Substitutions in a minibinder against ribosomal protein uL5

The target is large ribosomal subunit protein uL5: MTDTTVEAPATPRLKVKYNEQIIPELEKEFKYSNPMQVARVQKVVVSMGVGAAARDSKLIEGAVKDLTLITGQKPKITKAKKSVAQFHLREGQAIGAYVTLRGDRMWEFLDRLLTLALPRIRDFRGINGHQFDGQGNYNFGLTEQSMFHEIDPDSIDHVRGMDITVVTSTKDDKEAYALLKHLGFPFKEN

The starting binder is: EPPDSEEDRDFYIYGTIMLEADSPGLTLFIAKKIKNPKALELFYEIIKDDLSEEFRQRWLEEIASR

A model of the two together, with the target as the first chain:
Amino acid sequence: MTDTTVEAPATPRLKVKYNEQIIPELEKEFKYSNPMQVARVQKVVVSMGVGAAARDSKLIEGAVKDLTLITGQKPKITKAKKSVAQFHLREGQAIGAYVTLRGDRMWEFLDRLLTLALPRIRDFRGINGHQFDGQGNYNFGLTEQSMFHEIDPDSIDHVRGMDITVVTSTKDDKEAYALLKHLGFPFKEN
Amino acid sequence: EPPDSEEDRDFYIYGTIMLEADSPGLTLFIAKKIKNPKALELFYEIIKDDLSEEFRQRWLEEIASR
Repeated sequence: MTDTTVEAPATPRLKVKYNEQIIPELEKEFKYSNPMQVARVQKVVVSMGVGAAARDSKLIEGAVKDLTLITGQKPKITKAKKSVAQFHLREGQAIGAYVTLRGDRMWEFLDRLLTLALPRIRDFRGINGHQFDGQGNYNFGLTEQSMFHEIDPDSIDHVRGMDITVVTSTKDDKEAYALLKHLGFPFKEN
Repeated sequence: EPPDSEEDRDFYIYGTIMLEADSPGLTLFIAKKIKNPKALELFYEIIKDDLSEEFRQRWLEEIASR
């Protein structure tokens, strides 16, 4: 009844690079005695806040649509936990959306981000290398969704930015920085 | 005095997302960027029960530094 012969999907090229090149390079750089000590990327969280949408629920719908196109995965919606009058937020109001990417989807997204999206930034000079959280995790922001080719610029309802958060297996920001740099993250020189 | 900065609201929103995405260390990174001390205290008050004792102490130190 079930077909047991299935061709394996192609392994993402950045995952191949990590396994074949980056692991040995990091082993040598940090002089590990055990290759299991080499940092790895655990997940990537792509998120959009809709703070200006406190009174317009259609902006959250647009963020969900954009995240779905960019990541190929349905986002979760984040809701305000408490009313905050000065932010014009009410408890239970949608305030953002996010997608958690793992495995091959994560590697494919990182590849598109590094090779296709980041080079589209006007006057791009690198991303800030100082946005590590002290626990081996990195965050940076993009100002427009149109940097991703999945977004049709003629169909944009609202220009919105996003945050890209990379969670690693290490708690040492120096190891995380080296991992991301070897993957091709274009950190600014100082 | 109530928070009135759109920047602080956006940091609050991002921090709330990171907590839901099981990334509590990133909430401390955001805490350092929140300029309005009342917004910082309000955010802590909302999330404190979801934080470990270590993260609660680090948040309180950040609040006290203002």

All the structures and outcomes described here are computational predictions, and none has been measured experimentally.

The first mutant combines I17K, K33L and A39E. The binder's I17, on helix 1, rests against target S47, T78 and Y98, while its K33 and A39 just graze target Q131 and F87, respectively. This combination is expected to weaken the complex severely, so it is dropped. The model finds no reliable bound arrangement. Burying a charge at position 17 is a plausible cause, though the other substitutions could contribute.

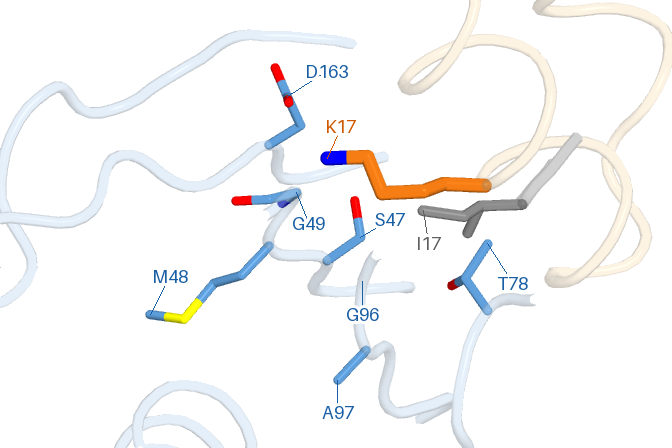
I17K near target S47, T78 and G96, with the old side chain gray, the new one orange and target residues blue. The close-ups each come from a single predicted structure, whose polar contacts are dashed; some don't hold up in repeat predictions, and the text doesn't count them.

Next, the starting binder receives Y14R and E20N. Y14 hydrogen bonds to target N139 and T165 and lies against D163; E20 hydrogen bonds to target T78 and touches Y98. With the start as the baseline, the pair raises predicted affinity greatly and becomes the best design so far. R14 forms a salt bridge with target D163, and N20 stays against target T78 while making a backbone hydrogen bond with Y98. Giving the aspartate a positive partner probably helps, but the two effects cannot be separated.

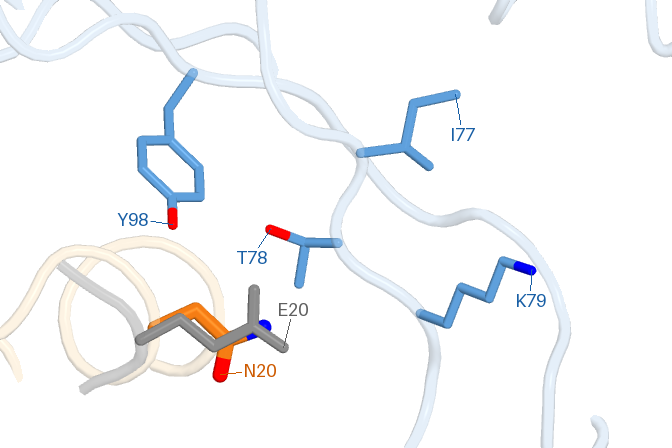
E20N beside target T78 and Y98.

I30F changes a helix 2 residue that has no lasting contact with the target. From what the model says, it likely enhances binding, and it is carried forward. F30 reaches target N139, which suggests that the larger ring spans a gap isoleucine leaves open.

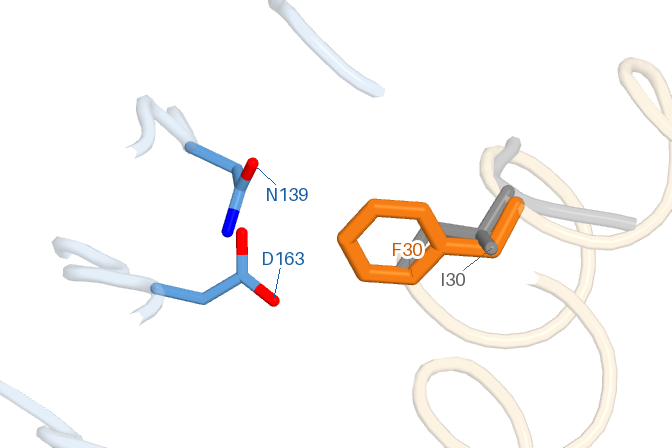
I30F with target N139 and D163.

D8N comes together with F30I. D8 lies against target F87, and F30 against target N139. Applied to the best design so far, the pair is predicted to be highly detrimental and is discarded. N8 only brushes target F87, and I30 loses the ring's contact. Undoing the previous gain probably explains part of the drop, and D8N may add to it.

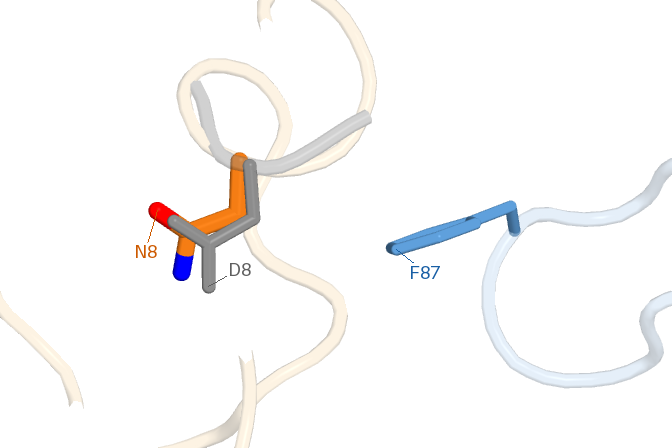
D8N next to target F87.

Another mutant carries L26K, K33H and R58L. L26 sits among target D133, N137, N139 and T165, with a backbone hydrogen bond to D133. K33 has no stable partner, and R58 skims target D133 and Q135. This variant shows sharply reduced binding in the model and is not kept. K26 touches target N137, T165 and V167 but loses D133 and N139, while H33 and L58 make no lasting contact. A likely cost is stripping water from a lysine in a site that suits a nonpolar chain.

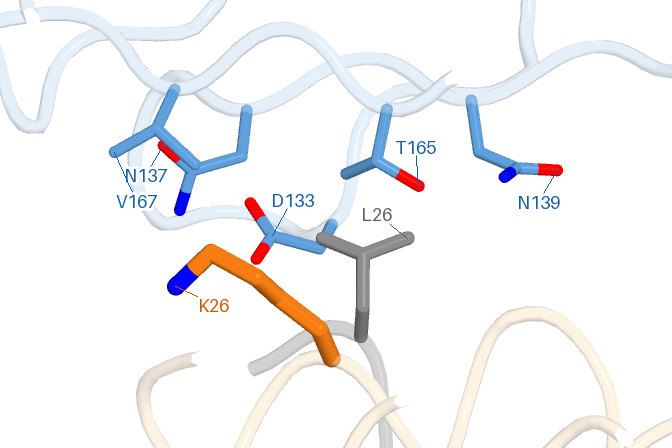
L26K among target D133, N137, T165 and V167.

I13V, L26H and A39Q follow. I13 leans on target I95, L26 occupies the site just described, and A39 grazes target Q86 and F87. The change badly hurts predicted binding, so it is set aside. V13 touches target G49 and I95, Q39 meets target F87, and H26 adds target Y138 but loses the backbone bond to D133. The binder's neighboring F29 and F30 also lose contacts. Both mutants with a polar residue at 26 fare poorly, which points to that position without proving it responsible.

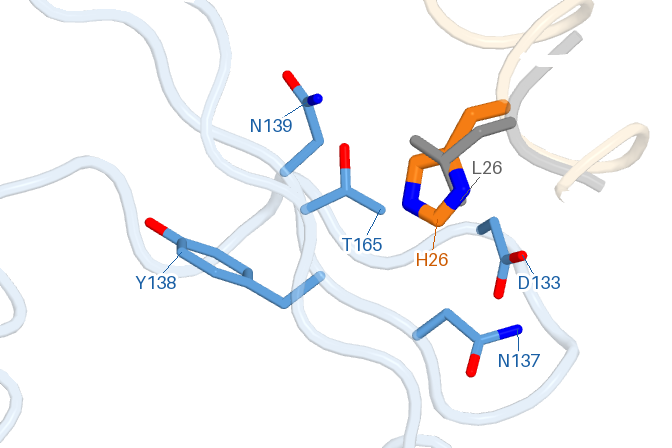
L26H among target D133, Y138, N139 and T165.

R9L is paired with F55H. R9 lies against target F87 and hydrogen bonds to its backbone, and the binder's F55 touches target Q135. These substitutions are expected to leave the complex about as stable as before, and the best design so far stands. L9 contacts target A52, F87 and L89, while H55 hardly reaches target Q135. New nonpolar contact may offset what is lost.

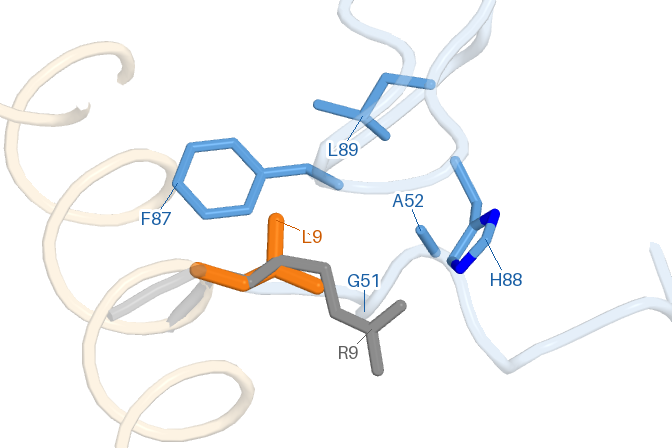
R9L near target A52, F87 and L89.

Then come R9F, A39E and R58H. R9 bonds to the backbone of target F87, A39 lightly touches target Q86 and F87, and R58 skims target D133 and Q135. Against the best design so far, predicted affinity stays near baseline, and none is retained. F9 spreads over target G51, A52, F87 and L89, E39 meets target F87, and H58 stays peripheral. The binder's D8 loses its contact with target F87, so the contacts here may simply be traded.

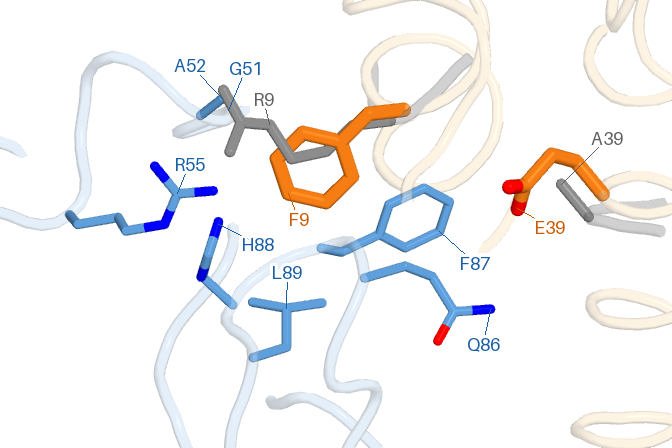
R9F and A39E around target G51, A52, F87 and L89.

Y12F and R56K are tried together. Y12 nestles against target V84, F87 and L89, whereas R56 has no regular partner on the target. According to the model, the pair likely has little effect on binding, and it is not adopted. F12 keeps the same neighbors and K56 stays off the interface, suggesting that this hydrophobic patch has little use for the tyrosine hydroxyl.

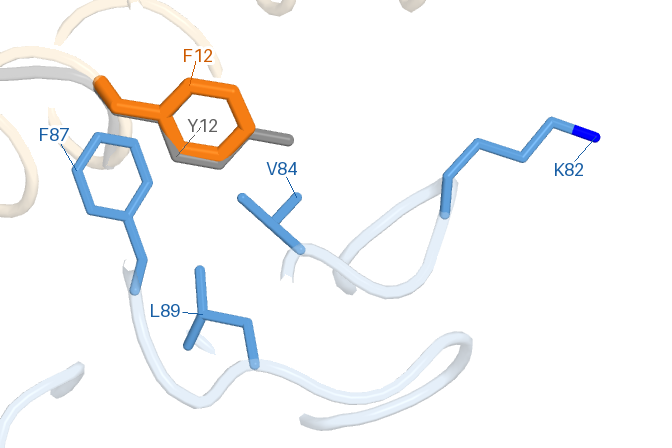
Y12F against target V84, F87 and L89.

G25Y places a ring on helix 2, where glycine makes only glancing contact with target D133. The change is roughly neutral for predicted binding, so glycine stays. Y25 reaches target Q135 and the binder's D22 and S23 gain hydrogen bonds to target K43, while its L26 loses target N139. The added contacts bring no clear benefit.

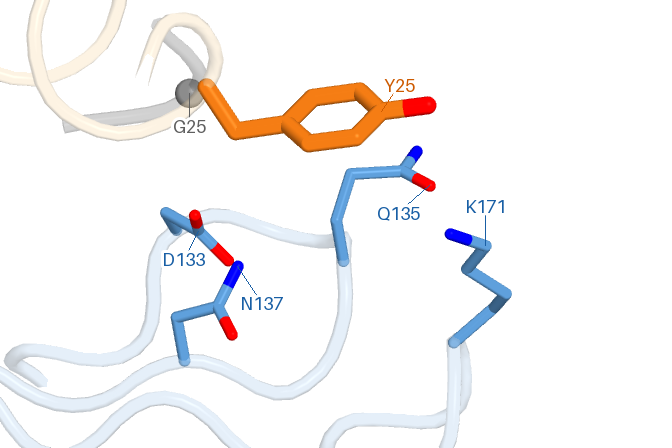
G25Y near target D133, Q135 and N137.

The next mutant has D4F, L26M and R58F. D4, in the N-terminal loop, has no lasting target contact; L26 sits among target D133, N137, N139 and T165; and R58 skims target D133 and Q135. On this binder the set is predicted to be beneficial, making it the best design so far. F4 lies against target Q86 and F87, with a backbone-to-backbone hydrogen bond to Q86. M26 preserves leucine's contacts and adds target Y138, while F58 only brushes target Q135. A new aromatic anchor and a flexible nonpolar fit at 26 are both plausible contributors, but neither is tested alone.

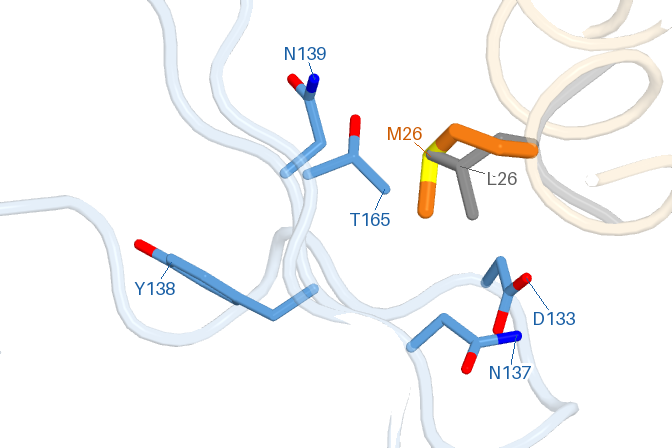
L26M among target D133, N137, Y138, N139 and T165.

I17L and F58Y are made on that design. I17 contacts target T78, G96 and Y98, and F58 grazes target Q135. The variant shows essentially unchanged binding in the model and is not kept. L17 exchanges target Y98 for S47, and Y58 remains marginal. This patch apparently accepts either aliphatic shape.

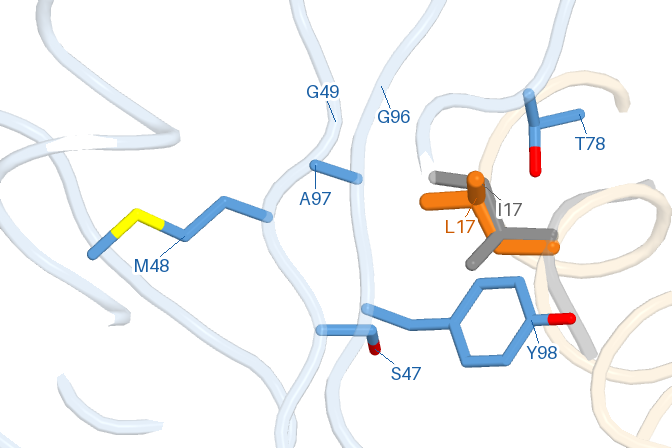
I17L beside target S47, T78, G96 and Y98.

E7R, N20D and F55M come next. E7 has no consistent target partner, N20 touches target T78 and Y98, and F55 rests on target Q135. The complex is expected to be about as strong as before, so nothing carries over. D20 keeps the backbone bond with target Y98 and adds a hydrogen bond to T78, while R7 and M55 have no stable contact. The binder's F4 loses its backbone bond to target Q86, so gains and losses may cancel.

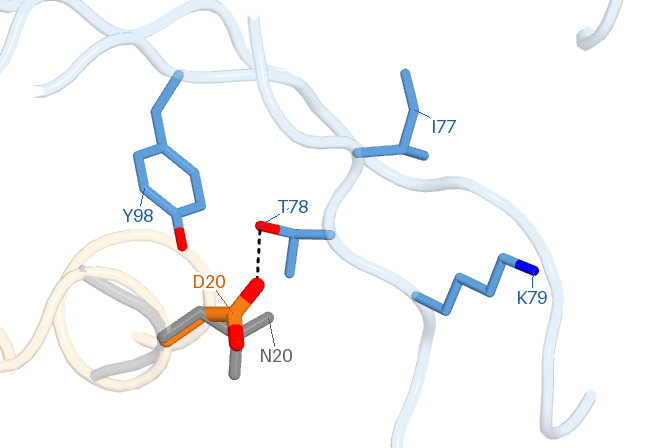
N20D beside target T78 and Y98.

R9E reverses the charge of a residue that now hydrogen bonds to the backbones of target G51 and F87. Relative to the best design so far, computed affinity stays around baseline, and arginine remains. E9 bonds to the backbone of target A52, still touches F87, and forms a salt bridge with the target's R55. Either charge seems able to find partners here.

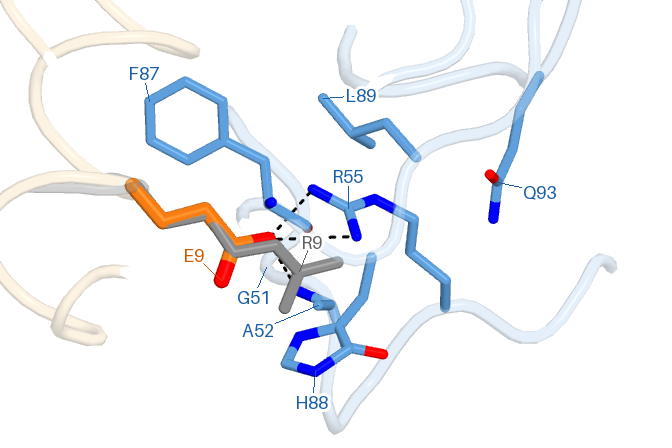
R9E near target A52, R55 and F87.

T16I, F29I and K38G form another mutant. T16 touches target I95, F29 covers target Q131, F132, D133 and N139, and K38 is off the interface. By the model's account, they likely diminish binding, and they are dropped. I16 adds target K81, I29 no longer reaches target N139, and G38 stays out of contact. The binder's M26 also loses its backbone bond to target D133. Removing the ring may loosen helix 2's seating, although glycine could also destabilize helix 3.

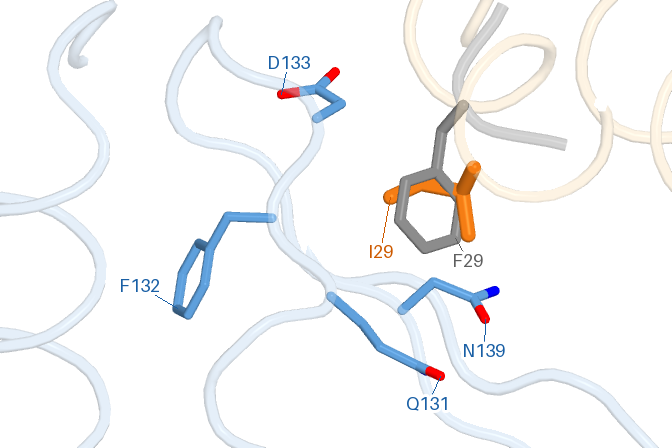
F29I with target Q131, F132, D133 and N139.

R9A, I17F and I46M are combined next. R9 engages target G51 and F87, I17 meets target T78, G96 and Y98, and I46 lies along target K81 and K82. The set is predicted to be detrimental to binding and is left behind. A9 retains only target F87, and M46 shifts to target V84. F17 gains target S47, M48, G49 and I95 but leaves Y98, and the binder's N20 comes away from target T78. The ring may be too bulky for helix 1 to settle, though its effect is not isolated.

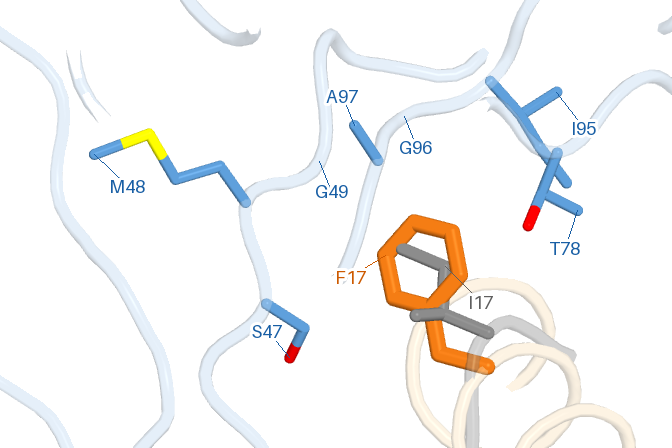
I17F among target S47, M48, G49, T78 and I95.

Another mutant brings E1T, A21W and G25N. E1 hydrogen bonds to target Q86, A21 tucks against target V45 and Y98 with a backbone bond to K43, and G25 grazes target D133 and Q135. This variant shows reduced binding in the model and is not retained. T1 loses its hydrogen bond, and N25 makes fuller contact with target D133 and Q135. W21 reaches target V167 and bonds to T100, but its backbone bond disappears, and the binder's M18 loses target V45 and T165. Tryptophan may be wedging the surfaces apart.

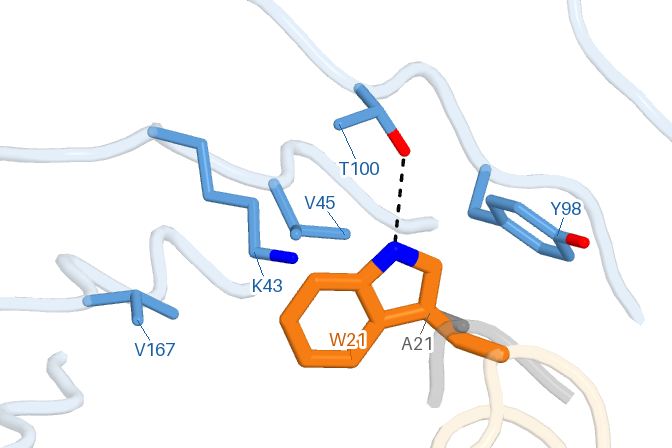
A21W among target K43, V45, Y98, T100 and V167.

R14K alters the binder residue that forms the salt bridge with target D163. The change is about neutral for predicted binding, and arginine is kept. K14 makes the same bridge, suggesting that positive charge matters more than which side chain supplies it.

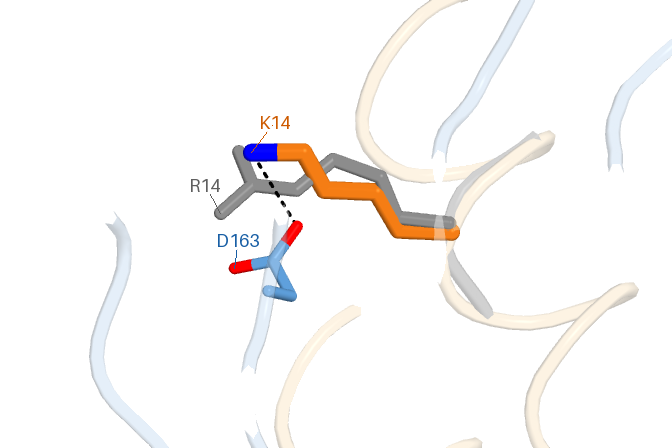
R14K next to target D163.

The best design overall carries D4F, Y14R, E20N, L26M, I30F and R58F. Its interface is modelled with confidence, and it is predicted to bind far better than the start.

Its sequence is: EPPFSEEDRDFYIRGTIMLNADSPGMTLFFAKKIKNPKALELFYEIIKDDLSEEFRQFWLEEIASR

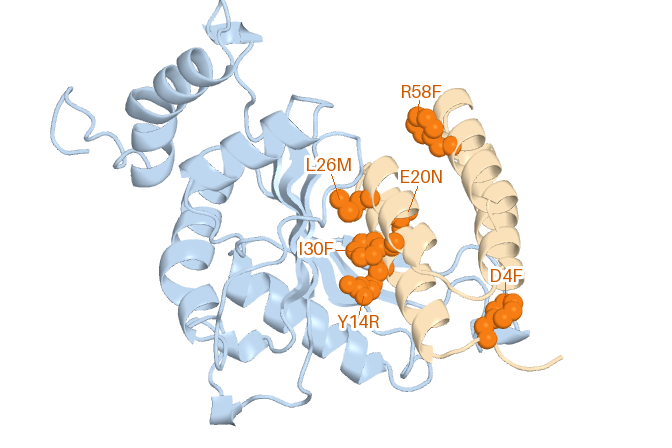
The final complex, with the target pale blue, the binder pale orange and side chains that differ from the start as orange spheres.

The predictions favor a binder that lays helices 1 and 2 across the target's strands and adjoining loops. On helix 1, that means arginine or lysine at 14 facing target D163, isoleucine or leucine at 17 against target T78 and G96, asparagine or aspartate at 20, and probably a small residue at 21. On helix 2, they favor methionine or leucine at 26 and phenylalanine at 29 and 30, around target D133 and N139. Only the benefit of F30 is shown by a single substitution.

Near target F87, either tyrosine or phenylalanine serves at binder position 12, and phenylalanine at 4 may add an anchor. Binder positions 9, 55 and 58 look tolerant. The things to avoid, each inferred from mutants with several substitutions, are lysine or a bulky ring at 17, tryptophan at 21, polar or charged residues at 26, and loss of the ring at 29. Extra contacts from a large side chain offer little predicted advantage when its neighbors lose theirs.